# An antibody Fv against a PIN domain-containing protein

The target was a PIN domain-containing protein from Actinomycetes: MSGTWVLDSEALSLYLRGDRAMTARLAVASKRDVRVITSAATIVEADPQGAHTARLAWALSRLVVEPVTKETAKEAITRMKDSGRTGGHKYALDAIVAATARAAQPPVTVLTSDLDDLKPLCGKQVEVRQV

The starting Fv was: VH: EVQLVESGGGLVQPGGSLRLSCAASGFTYEYDLAHWVRQAPGKGLEWVGWISMSSGATDYADSVKGRFTISADTSKNTAYLQMNSLRAEDTAVYYCARQYNPIFYWGQGTLVTVSS VL: DIQMTQSPSSLSASVGDRVTITCRASQDITLDLAWYQQKPGKAPKLLIYSADVLESGVPSRFSGSGSGTDFTLTISSLQPEDFATYYCQQEYEPRVTFGQGTKVEIK

The site was largely helical. VL faced the target helix running from Arg20 to Lys31, VH lay along Thr53 to Val65, and the chains met around Trp58. Antibody residues are marked VH or VL throughout, unmarked residues belong to the target, and numbering is sequential along each chain. All structures and effects on binding were computed, and none has been tested by experiment.

1. VH Y31D/VL P94L replaced a tyrosine lying against Leu60 and Val65 and a proline resting on Arg55 and Trp58. The pair was predicted to diminish binding greatly. No reliable bound arrangement emerged, perhaps because two hydrophobic contacts were disturbed at once.

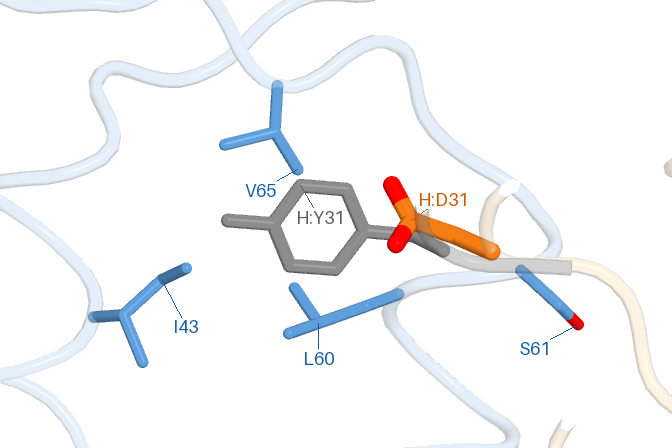
VH Y31D near Ile43, Leu60, Ser61 and Val65, with the old side chain gray, the new one orange and target residues blue. The close-ups each come from a single predicted structure, whose polar contacts are dashed; the text counts only contacts that most of the models share.

2. VH P102L/VL T30I changed a proline with no stable target contact and a threonine that grazed Arg20 and Thr23. This variant was predicted to boost binding and became the best design so far. VL Ile30 packed against Arg20, Thr23 and Ala24, whereas VH Leu102 only brushed Ser30 and Arg62. VH Gln99 gained a hydrogen bond to Ser61, and VL Asp32 lost its salt bridge to Arg62. Fuller nonpolar coverage of the helix may have helped, but neither mutation was tried alone.

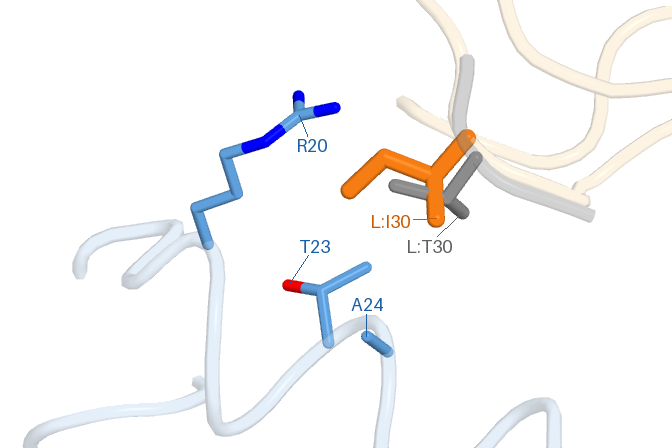
VL T30I beside Arg20, Thr23 and Ala24.

3. VL V53I enlarged a valine in contact with Ser30 and Lys31. The mutation was predicted to be neutral and was not kept. Isoleucine reached no new partner, and VL Ser50 lost its hydrogen bond to Ser30.

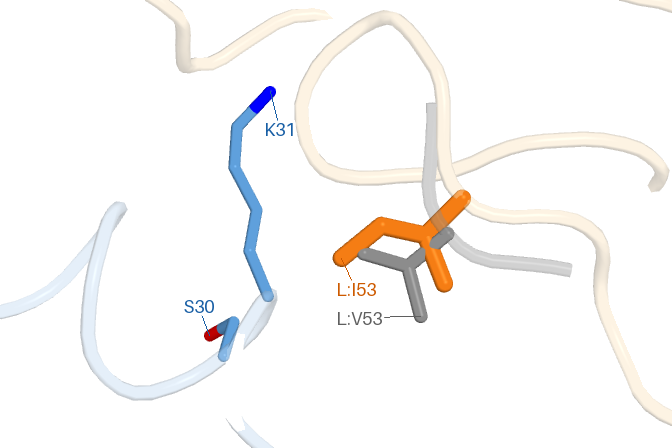
VL V53I beside Ser30 and Lys31.

4. VH L33M/VL L31F exchanged two leucines, the first against Trp58 and Ser61, the second against Ala27 and Lys31. Together the mutations were predicted to be deleterious. Both new residues kept those partners, but VH Ala57 lost its packing with Thr53, as did VL Pro94 with Arg55. The longer or bulkier side chains may have shifted the fit.

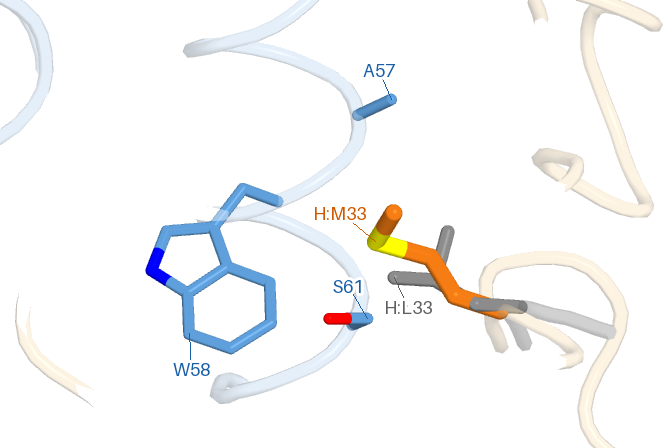
VH L33M with target Ala57, Trp58 and Ser61.

5. VL D32E lengthened an aspartate that scarcely reached Thr23 and Ala27. Predicted binding was essentially unchanged, and the aspartate stayed. Glutamate packed against Thr23 and formed a salt bridge with Arg62, gains possibly offset by the cost of desolvating and ordering a flexible charged group.

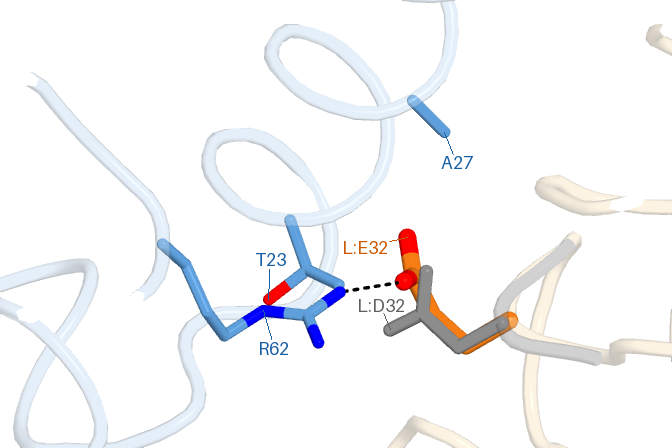
VL D32E with Thr23, Ala27 and Arg62.

6. VH L33V/VL S50E shortened the leucine on Trp58 and Ser61 and replaced a serine hydrogen-bonded to Ser30. The variant was predicted to be strongly deleterious. VL Glu50 met Ala27 and paired with Arg62, but VH Val33 retained only Ser61, and VH Gln99 lost its hydrogen bond. The added charge pairing apparently could not offset the lost packing and hydrogen bonds.

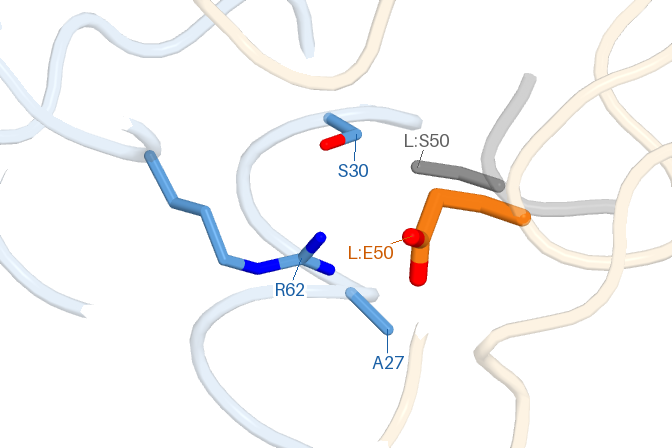
VL S50E with Ala27, Ser30 and Arg62.

7. VH N101P replaced an asparagine whose backbone was hydrogen-bonded to that of Ser61. The change was predicted to be neutral and was set aside. Proline, which has no amide hydrogen, lost that bond but leaned on Arg62, suggesting a roughly even trade.

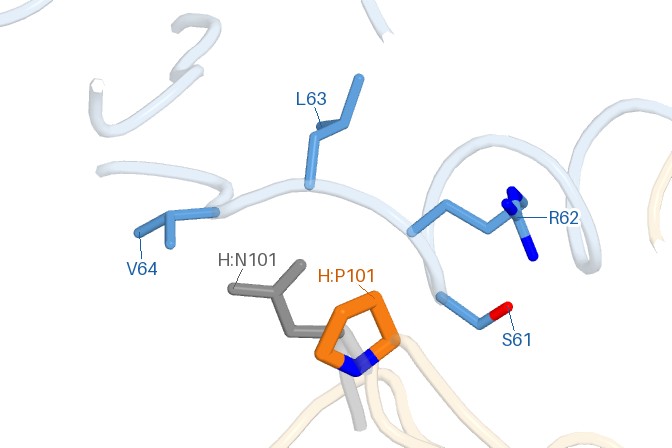
VH N101P alongside Ser61, Arg62, Leu63 and Val64.

8. VH H35Y altered a histidine in marginal contact with Trp58. It was predicted to diminish binding. Tyrosine engaged Trp58 no better, although VH Leu33 gained contact with target Ala57 and VL Asp32 paired with Arg62. These contacts did not explain the decline.

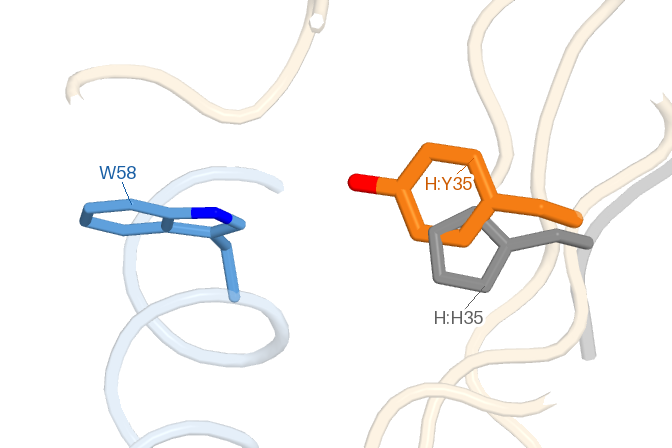
VH H35Y near Trp58.

9. VH A57M/VL Y49F changed an alanine on Thr53 and a framework tyrosine that skimmed Ser30. The pair was predicted to be neutral and was not carried forward. VH Met57 spread over His52, Thr53 and Ala54, and VL Phe49 settled against Ser30. Extra contact at these edges of the site seemed to be worth little.

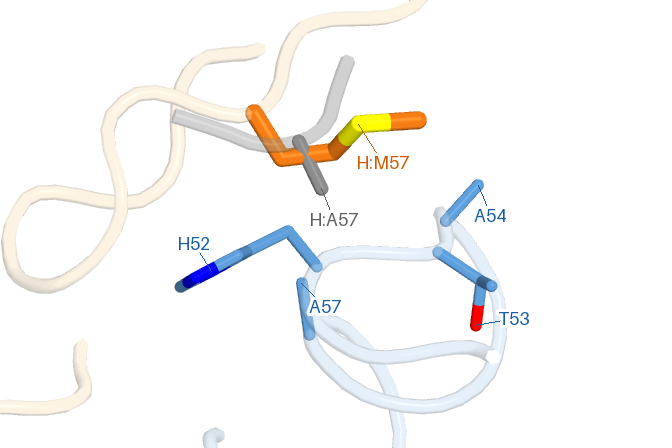
VH A57M with target His52, Thr53, Ala54 and Ala57.

10. VH Y31N/VL V53T put polar residues in place of the tyrosine on Ile43, Leu60 and Val65 and the valine on Ser30 and Lys31. The predicted effect was neutral, so the best design so far stood. VH Asn31 kept only Leu60, VL Thr53 hardly reached Lys31, and hydrogen bonds to Ser30 and Ser61 were lost elsewhere. Neither original side chain appeared indispensable.

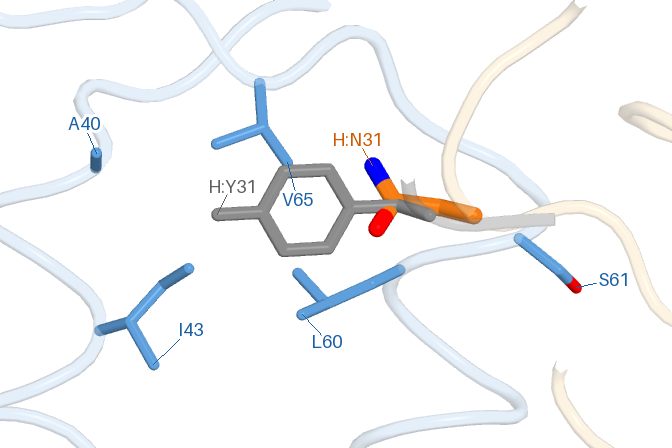
VH Y31N near Ile43, Leu60, Ser61 and Val65.

11. VH L33Q/S52Q substituted glutamine for the leucine on Trp58 and Ser61 and for a serine just touching target Ala57. Binding was predicted to diminish sharply. The complex could not be modeled with confidence, possibly because polar amides suited the nonpolar surface around Trp58 poorly.

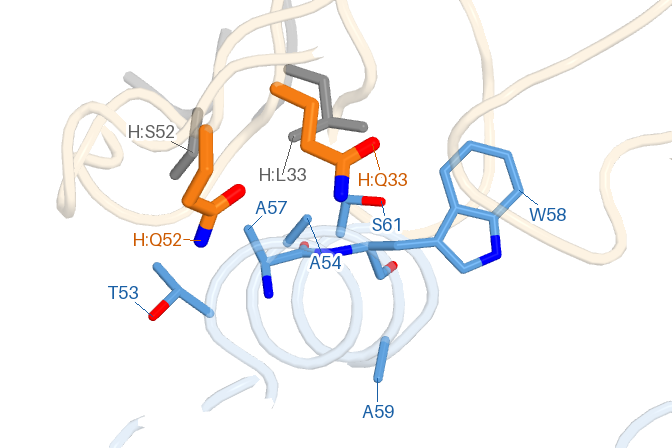
VH L33Q/S52Q laid onto the earlier design's pose, near target Ala54, Ala57, Trp58 and Ser61.

12. VL L31I moved the branch point of the side chain on Ala27 and Lys31. The mutation was predicted to be beneficial and joined the best design so far. Isoleucine kept both partners, while the VL Ser50 hydrogen bond to Ser30 and the VL Glu91 salt bridge to Arg62 disappeared. Its shape may have suited the helix better, but the contacts alone did not account for the gain.

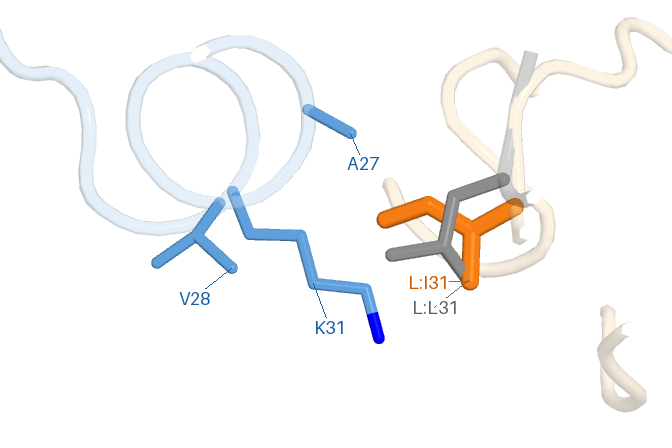
VL L31I beside Ala27, Val28 and Lys31.

13. VH N101F placed an aromatic ring at the position bonded to the Ser61 backbone. It was predicted to be deleterious. Phenylalanine preserved the bond and added packing with Arg62, Leu63 and Val64, so any penalty probably lay in accommodating its large, rigid ring.

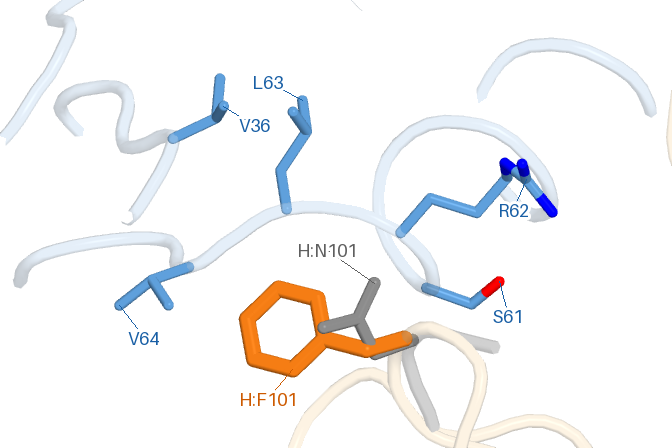
VH N101F with Val36, Ser61, Arg62, Leu63 and Val64.

14. VH A57V added bulk to the alanine resting on Thr53. The variant was predicted to be neutral and was not retained. Valine also reached target Ala54 and Ala57, but, as with methionine, wider coverage here seemed to add little.

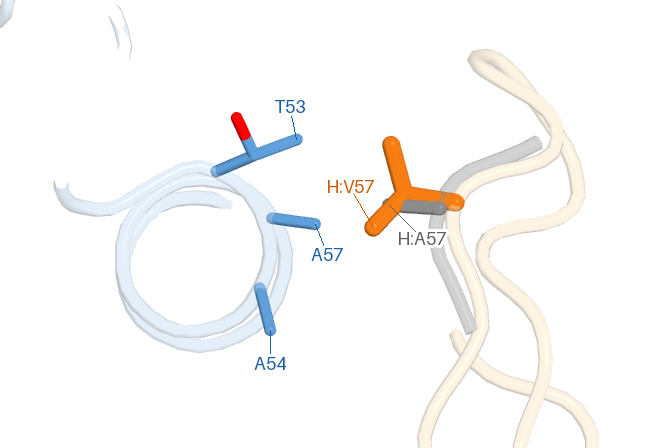
VH A57V with target Thr53, Ala54 and Ala57.

15. VL S50H replaced a serine that by then only grazed Ala27, Ser30 and Lys31. Histidine was predicted to diminish binding. It packed against Ser30 and hydrogen-bonded to it, and the VL Glu91 salt bridge returned. The contacts offered no clear cause, although this and the earlier glutamate variant were both consistent with a preference for a small residue.

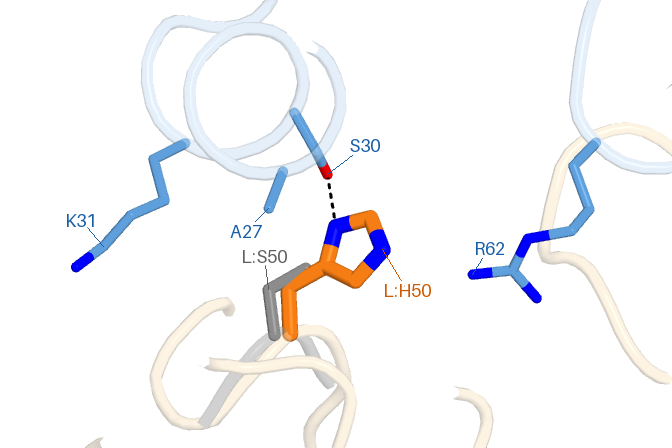
VL S50H among Ala27, Ser30, Lys31 and Arg62.

16. VH N101L exchanged the asparagine bonded to the Ser61 backbone for a nonpolar residue of similar shape. It was predicted to boost binding and was adopted into the best design so far. Leucine kept the bond and lay against Arg62, Leu63 and Val64. VH Gln99 gained a hydrogen bond to the Ser61 backbone, while VL Glu91 lost its backbone bond to Arg62. Leucine probably supplied packing without the bulk of phenylalanine or the bond forfeited by proline.

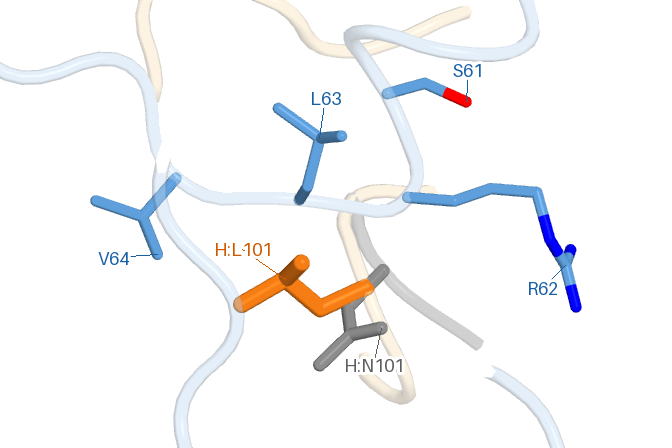
VH N101L alongside Ser61, Arg62, Leu63 and Val64.

17. VH Y31R/VL Y92D put charges in place of two tyrosines, one on Leu60 and Val65, the other on Thr23. The pair was predicted to be highly deleterious. VH Arg31 held only Val65, and VL Asp92 traded Thr23 for a salt bridge with Arg20. VH Gln99 and VH Tyr100 lost their hydrogen bonds to the target backbone, suggesting that the disturbance had spread to CDR-H3.

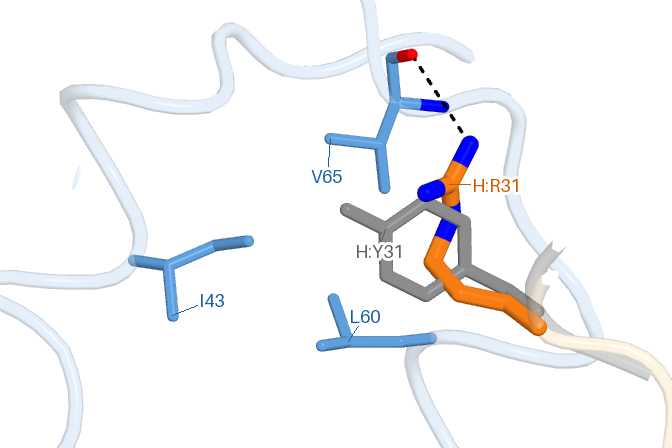
VH Y31R near Ile43, Leu60 and Val65.

The best design overall was variant 16, which carried VH N101L/P102L and VL T30I/L31I and was predicted to bind far better than the starting Fv: VH: EVQLVESGGGLVQPGGSLRLSCAASGFTYEYDLAHWVRQAPGKGLEWVGWISMSSGATDYADSVKGRFTISADTSKNTAYLQMNSLRAEDTAVYYCARQYLLIFYWGQGTLVTVSS VL: DIQMTQSPSSLSASVGDRVTITCRASQDIIIDLAWYQQKPGKAPKLLIYSADVLESGVPSRFSGSGSGTDFTLTISSLQPEDFATYYCQQEYEPRVTFGQGTKVEIK

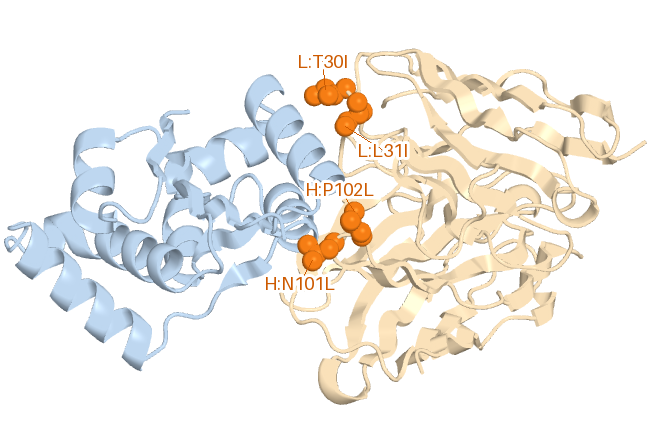
The final complex, with the target pale blue, the Fv pale orange and side chains that differ from the start as orange spheres.

The predictions favored medium-sized aliphatic side chains on two patches: isoleucines at VL 30 and VL 31 along the helix bearing Thr23, Ala24 and Ala27, and leucine at VH 101 across Arg62 to Val64. Of these, VL Ile30 was assessed only together with VH Leu102. VH Leu33, VH Trp50 and VL Pro94 surrounded Trp58, and VH Gln99, Tyr100 and Leu101 made hydrogen bonds to the backbone of target Ser61 and Leu63. VH Tyr31 covered Leu60 and Val65, VL Tyr92 covered Thr23, and VL Asp28 and VL Asp52 paired with Arg20 and Lys31, respectively.

The predictions disfavored larger rings at VH 35, VH 101 and VL 50. They also disfavored replacing VH Leu33 or placing a charge at VH 31, though only paired mutations tested these positions. Added salt bridges and broader contact at the rim brought no predicted benefit in the variants tried. Overall, the models favored well-fitted nonpolar packing with the CDR-H3 hydrogen bonds left intact.